The surface this nanobody covers on its target, a PqqD family protein from candidate division MSBL1, is built from strands, their adjoining loops and a short stretch of helix. It mixes acidic side chains with nonpolar valines and a phenylalanine. No experiment stands behind this account: the structures and the effects on binding are all predicted by computation.

Target sequence: MSNKLQKKGKLAKSEEGELVLMNDDDQVFEADRIVIAIWDRCEGDISSSELSEEISEKSGEDQDKIQAAVVKIVDQLENANLLKTTE

Starting nanobody: EVQLVESGGGLVQPGGSLRLSCAASGYTYSIPIMGWYRQAPGKGREFVAAITRGGNTIYADSVKGRFTISRDNSKNTVYLQMNSLRAEDTAVYYCAALAYGGGWKQYWGQGTQVTVSS

Here is the predicted structure of the unmutated complex.
């Protein structure tokens, strides 16, 4: 069983020089640098819980706090067709 | 439910200009992304330009430098200034809005015809 996260869509640059995400339907989404980094990390090799643990270890922040934030970001990315959970 | 009404289409000679407008109604929240797509006869719908609420603009390569998208957030109205028009720009232009309400949903206008012909 796999619940790994796979990024979809692509990173694009606005005319104003800011990074945006575009899904496979050419829909454009603003995202801050942290959201883009989470999206970019998801190459089909990491679950939401593993991602939270990785971020917690690197930041020194509490894992429960990081997990709550990651779950919210993952949900938003999945809703935008920018992330898929693989089986 | 969001409703979108386009205006400003018409017949223009190559090298000419047109300005499209699209007004959103039926919304109870700000619309995060608005944009334009077009569809030429016998082709699929093609992305033209998008603008976020924050003012970030994205253009298809085929229109960069010729088209300018802008919006008035107070009216949820988006504009497309089209300069240096070419025959290849002939299409029905559709206004689009992408809004969140229990999920992301794309709304479409009825379309406005732009014809570039000698």
């Amino acid at each position: 069983m796999s619940n790994k996260l796979q990024k979809k869509g692509k990173l694009a640059k606005s005319e104003e020089g800011e990074l945006v995400l575009m899904n496979d339907d050419d829909q454009v989404f603003e995202a801050d640098r942290i959201v883009i980094a989470i999206w970019d990390r998801c190459e089909g090799d990491i679950s939401s819980s593993e991602l939270s643990e990785e971020i917690s270890e690197k930041s020194g922040e509490d894992q429960d706090k990081i997990q709550a934030a990651v779950v919210k970001i993952v949900d938003q990315l999945e809703n935008a067709n920018l992330l898929k959970t693989t089986e | 439910e969001v409703q979108l009404v386009e205006s400003g289409g018409g017949l223009v000679q190559p090298g000419g200009s047109l300005r499209l407008s699209c007004a959103a109604s039926g919304y109870t929240y700000s619309i995060p992304i608005m944009g334009w797509y077009r569809q030429a006869p016998g082709k699929g719908r093609e992305f033209v330009a998008a603008i976020t609420r924050g003012g970030n603009t994205i253009y298809a390569d085929s229109v960069k430098g010729r088209f300018t998208i802008s919006r008035d957030n107070s009216k949820n109205t988006v504009y497309l200034q089209m300069n240096s028009l070419r025959a290849e720009d002939t299409a029905v232009y559709y206004c689009a809005a992408l809004a969140y309400g229990g999920g992301w949903k794309q709304y479409w206008g009825q379309g406005t015809q732009v014809t570039v012909s000698s």

Residues are numbered sequentially along each chain, without an antibody numbering scheme. At the outset, the binder's CDR2 meets target S14, E15, E16, E18, V20, V28 and E30. Its CDR3 lies against target Q27, F29, N79 and A80, and its framework reaches target E15 and D26. Each design is made from, and compared with, the best so far, called the working design.

## Design 1: W104→F

The CDR3 mutation W104→F is strongly disfavored by the calculation. The tryptophan rests against target F29 and the helix residues N79 and A80, whereas the variant has no reliable placement on the target. Phenylalanine is aromatic too, but its single ring may be too small to span strand and helix.

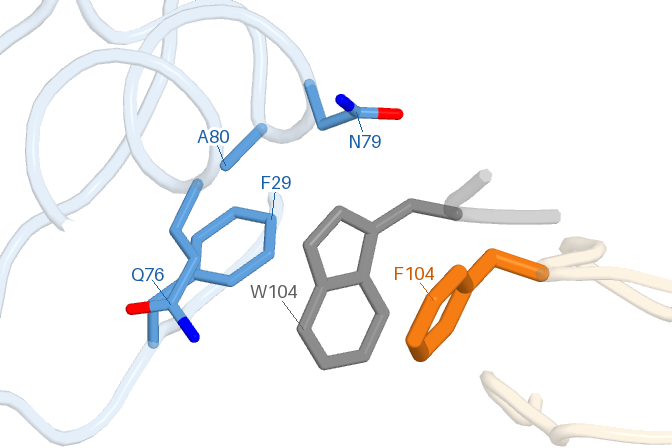
W104→F laid onto the earlier pose beside target F29, Q76, N79 and A80, with the old side chain gray, the new one orange and target residues blue. Each close-up shows one of several predicted models, with close polar atoms joined by dashes; a bond that most other predictions lack is treated as absent in the text.

## Design 2: A50→Y/Y100→N

A50→Y/Y100→N is far inferior by the score. Binder A50, in CDR2, sits against target V28, while Y100, in CDR3, only grazes target N79. No dependable complex emerges for the variant. Tyrosine could overfill the space of alanine's methyl group, but the two mutations cannot be judged separately.

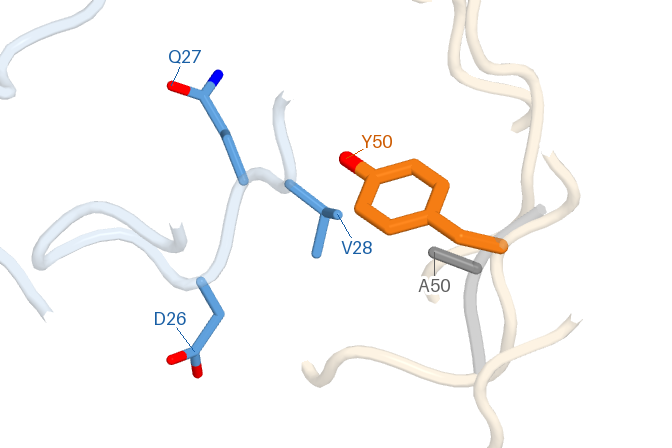
A50→Y with target D26, Q27 and V28.

## Design 3: T52→R

The calculation heavily disfavors T52→R. This CDR2 threonine lies against target E30 and hydrogen-bonds to it, and with arginine the binding arrangement becomes uncertain. Although a positive charge seems a natural partner for glutamate, the position probably needs a short hydrogen-bond donor.

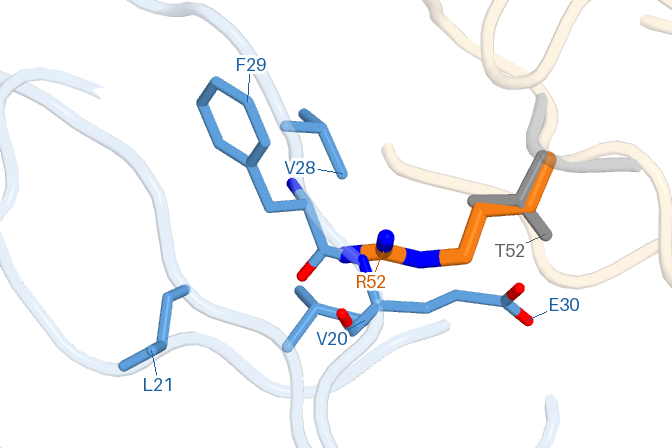
T52→R overlaid on the earlier pose, with target V20, V28, F29 and E30.

## Design 4: N56→R

N56→R, also in CDR2, is much inferior by the score. The asparagine hydrogen-bonds to target S14 and E30 and touches E18. The variant cannot be placed with confidence, which suggests that nearby acids are not enough to accommodate a long, flexible cation. The starting nanobody remains the working design.

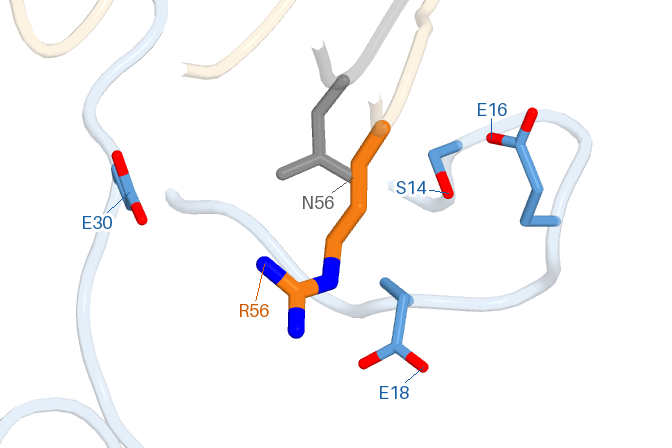
N56→R among target S14, E16, E18 and E30.

## Design 5: P32→N

P32→N, in CDR1, is favored by the calculation and enters the working design. Neither residue makes a lasting contact with the target. Elsewhere, binder I33 gains contact with target V28 and binder F47 with target M22, while binder N56 loses its hydrogen bond to target E30. Removing proline's backbone constraint may let the loop settle differently, though the contacts give no direct explanation.

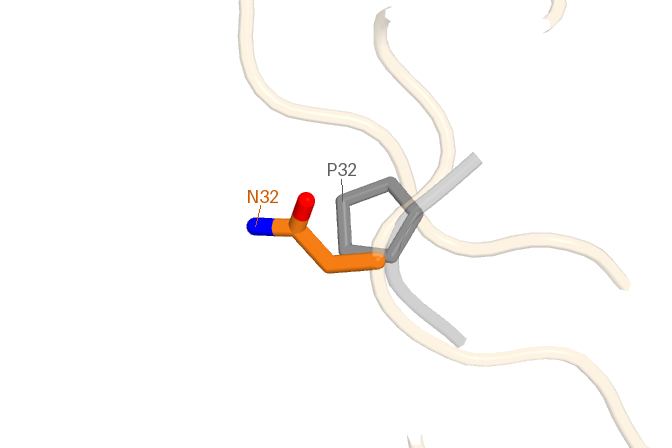
P32→N, with no target residue near enough to be drawn.

## Design 6: R53→V/I58→H

By the score, the CDR2 pair R53→V/I58→H is greatly inferior. Binder R53 only brushes target E30, whereas I58 fits against target S14 and V20. The variant yields no trustworthy pose. A polar imidazole may suit the isoleucine's site poorly, although the valine could also contribute.

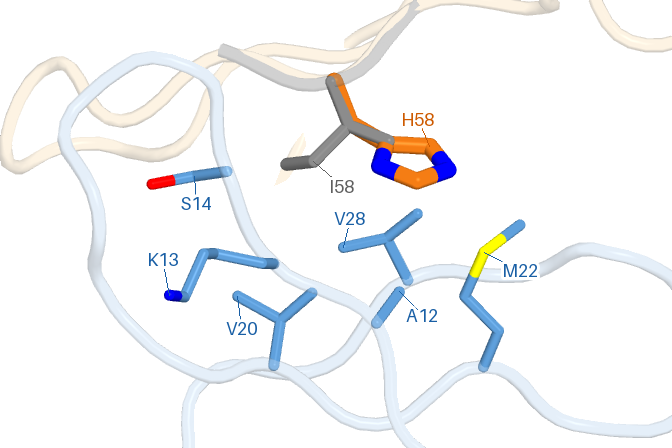
I58→H laid onto the earlier pose, near target S14, V20, M22 and V28.

## Design 7: N56→S

N56→S is disfavored by the calculation. Asparagine hydrogen-bonds to target S14 and lies against S14 and E18, which the shorter serine scarcely reaches. Binder T52 also loses its hydrogen bond to target E30, and binder W104 its hold on target N79. New contacts with target Q27, F29 and Q76 apparently do not compensate.

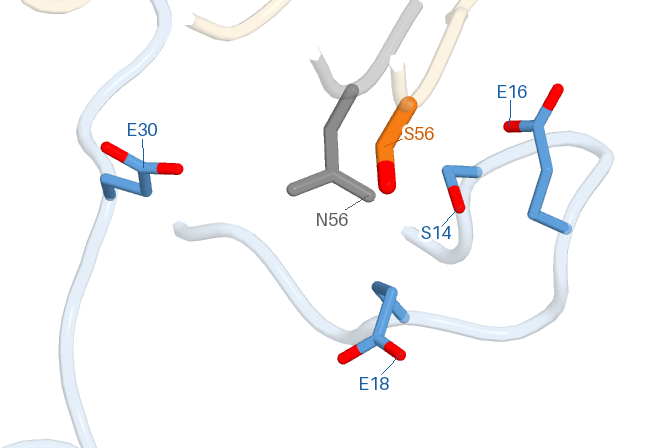
N56→S with target S14, E16, E18 and E30.

## Design 8: N56→D/I58→V

The calculation strongly disfavors N56→D/I58→V. The original residues together cover target S14, E18 and V20, and their replacements leave the binder without a well-defined position. Aspartate brings negative charge toward several glutamates, and valine removes a carbon from a nonpolar contact. Either or both could be responsible, conservative as they look.

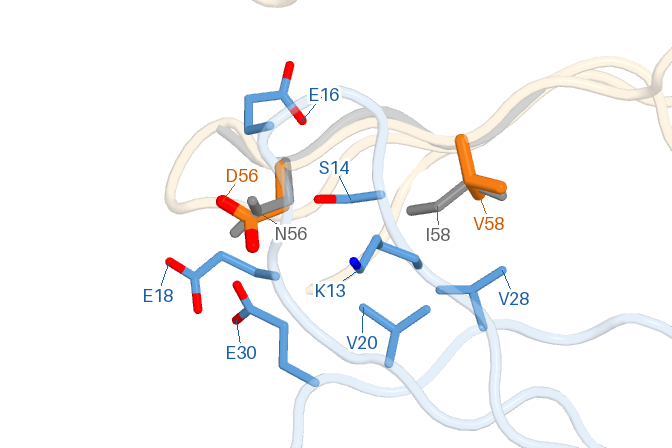
N56→D/I58→V superposed on the earlier pose, with target S14, E16, E18, V20, V28 and E30.

## Design 9: I33→T

I33→T, in CDR1, is far superior by the score and is carried forward. Isoleucine simply rests on target V28, but threonine hydrogen-bonds to that residue's backbone. Binder T57 also gains contact with target E16, and binder Q106 with target Q27. Threonine keeps a branched shape while adding a hydroxyl, and the benefit probably comes from giving a polar group of the target strand a partner.

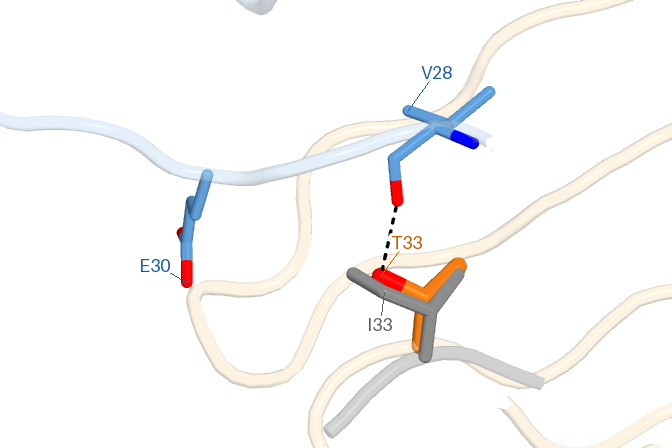
I33→T beside target V28 and E30.

## Design 10: T57→Y

The CDR2 mutation T57→Y is inferior by the score. The binder's main chain keeps its hydrogen bonds to target E15 and E16, but the bond from the threonine side chain to E16 disappears. Tyrosine lies against both glutamates, which seems a poor exchange for a well-placed hydroxyl.

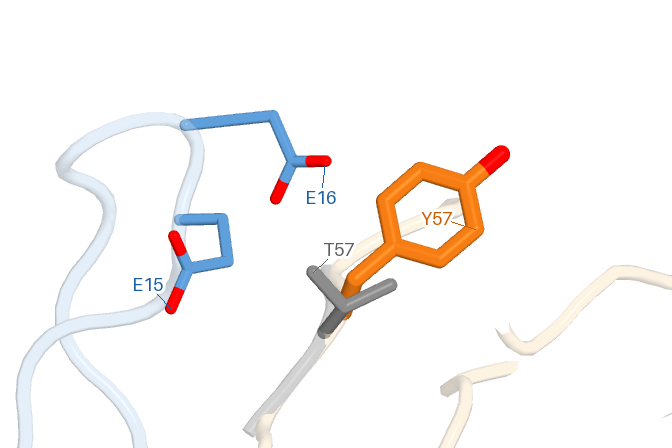
T57→Y with target E15 and E16.

## Design 11: Y100→H

The calculation disfavors Y100→H. Both rings make only glancing contact with target Q76, and framework residue F47 of the binder loses touch with target M22. The local contacts do not explain the decline.

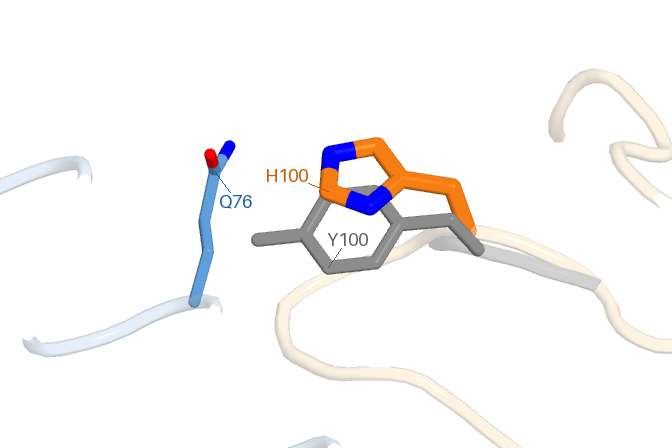
Y100→H near target Q76.

## Design 12: N56→S

N56→S, now made with T33 present, is about level by the score and is not retained. Here the asparagine hydrogen-bonds to both target S14 and E30, while serine merely skims S14, E16, E18 and V20. Binder Q106 loses contact with target Q27, but the losses at binder T52 and W104 seen in design 7 do not recur. The cost of a mutation appears to depend on the rest of the interface.

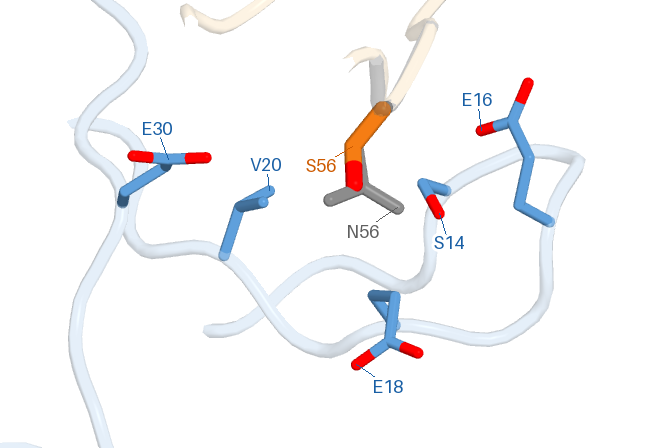
N56→S amid target S14, E16, E18, V20 and E30.

## Design 13: G54→S/N56→Y

G54→S/N56→Y is favored by the calculation, and both CDR2 mutations join the working design. Serine keeps glycine's backbone hydrogen bond to target E30 and adds one from its hydroxyl. Tyrosine gives up asparagine's hydrogen bonds and instead lies across target E18, V20 and E30.

Binder N32 now touches target E30 and bonds to its backbone, and the main chain of binder R53 bonds to the same glutamate. Fuller enclosure of E30 plausibly explains the gain, but neither mutation can be credited alone.

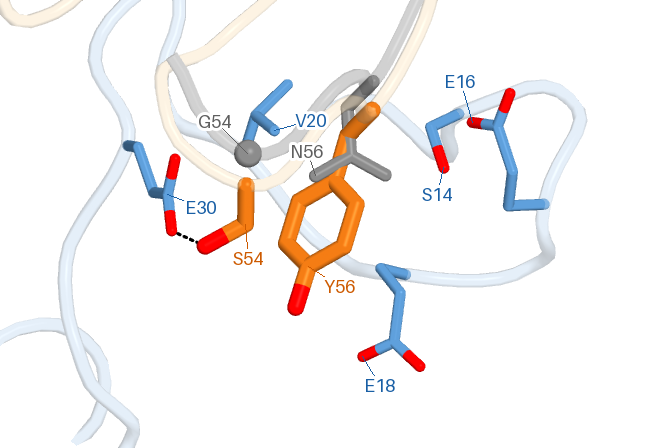
G54→S/N56→Y with target S14, E16, E18, V20 and E30.

## Design 14: I58→S/Y100→W

I58→S/Y100→W is sharply disfavored by the calculation. In the working design, binder I58 contacts target S14 and V20, and binder Y100 now rests on target Q76. The variant's placement is unresolved. Serine removes nonpolar surface and tryptophan adds bulk, so the cause is ambiguous, though designs 6 and 8 also cast suspicion on replacing I58.

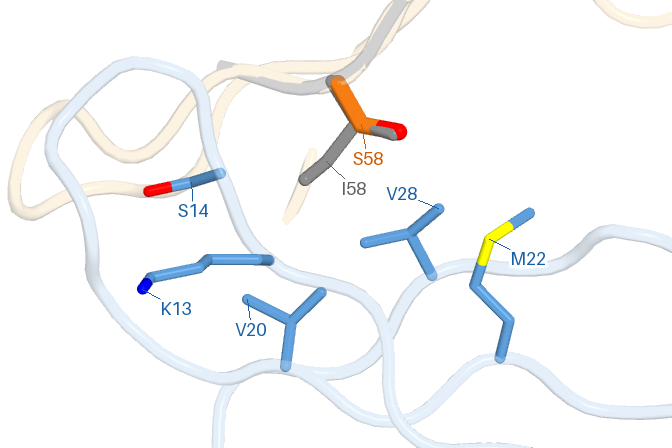
I58→S laid onto the earlier pose, with target S14, V20, M22 and V28.

## Design 15: T57→P

By the score, T57→P is inferior. Threonine's hydrogen bonds to target E15 and E16 give way to faint contact with S14 and E15. Proline has neither a backbone NH nor a hydroxyl, which probably accounts for this. Binder N32 also loses its contacts with target E30, while binder I58 gains one with target K13.

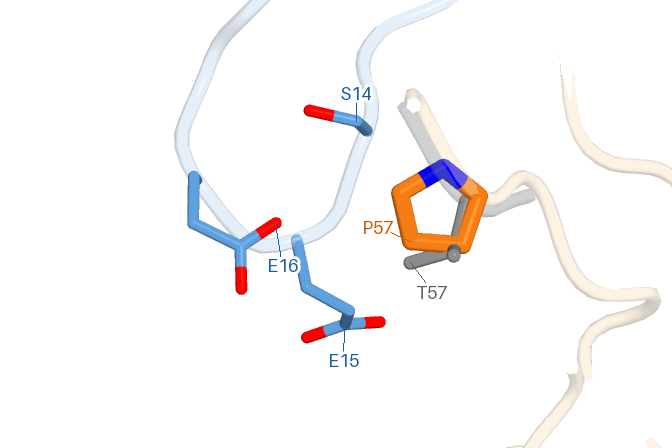
T57→P beside target S14, E15 and E16.

## Design 16: R53→T/Q106→Y

The calculation disfavors R53→T/Q106→Y by a wide margin. Binder position 53 loses its backbone hydrogen bond to target E30, while the CDR3 tyrosine contacts target Q27 as glutamine does. Binder N32 also parts from target E30, and binder L98 from target Q27. Both regions seem disturbed, and the share of each mutation is unknown.

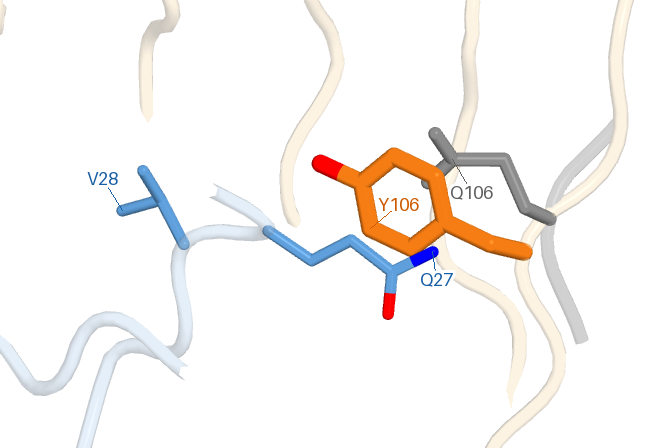
Q106→Y with target Q27 and V28.

## What the target wants

The best design overall is design 13, which carries P32→N/I33→T/G54→S/N56→Y. It is far superior to the start by the score, and its interface is predicted with confidence.

Its sequence: EVQLVESGGGLVQPGGSLRLSCAASGYTYSINTMGWYRQAPGKGREFVAAITRSGYTIYADSVKGRFTISRDNSKNTVYLQMNSLRAEDTAVYYCAALAYGGGWKQYWGQGTQVTVSS

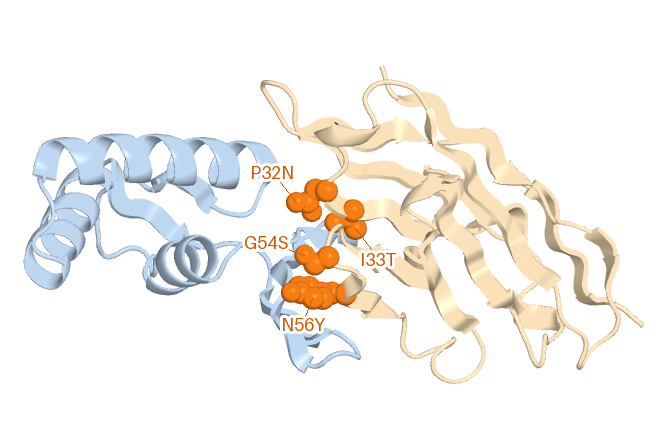
The whole final complex, with the target pale blue, the binder pale orange and the side chains that differ from the start as orange spheres.

The predictions favor small, neutral hydrogen-bonding groups around target V28 and E30. Binder T33 bonds to the backbone of V28, while binder N32, T52, S54 and the main chain of R53 gather around E30. Threonine is also preferred at binder position 57, where backbone and hydroxyl together engage target E15 and E16.

Larger side chains flank this network. Binder Y56, favored together with S54, and binder I58 cover target V20, although I58 is only ever varied alongside another mutation. Binder W104 spans target F29 and the helix, and tyrosine is preferred to histidine at binder position 100. Binder A50, L98 and Q106 and framework Y37 and F47 contact target D26 through F29, but their individual requirements are untested.

The predictions argue against arginine at binder positions 52 and 56 despite the acidic surface, against phenylalanine at 104, and against tyrosine or proline at 57. Less certainly, because the evidence comes from paired mutations, they discourage bulk at 50, negative charge at 56, and replacement of R53 or I58.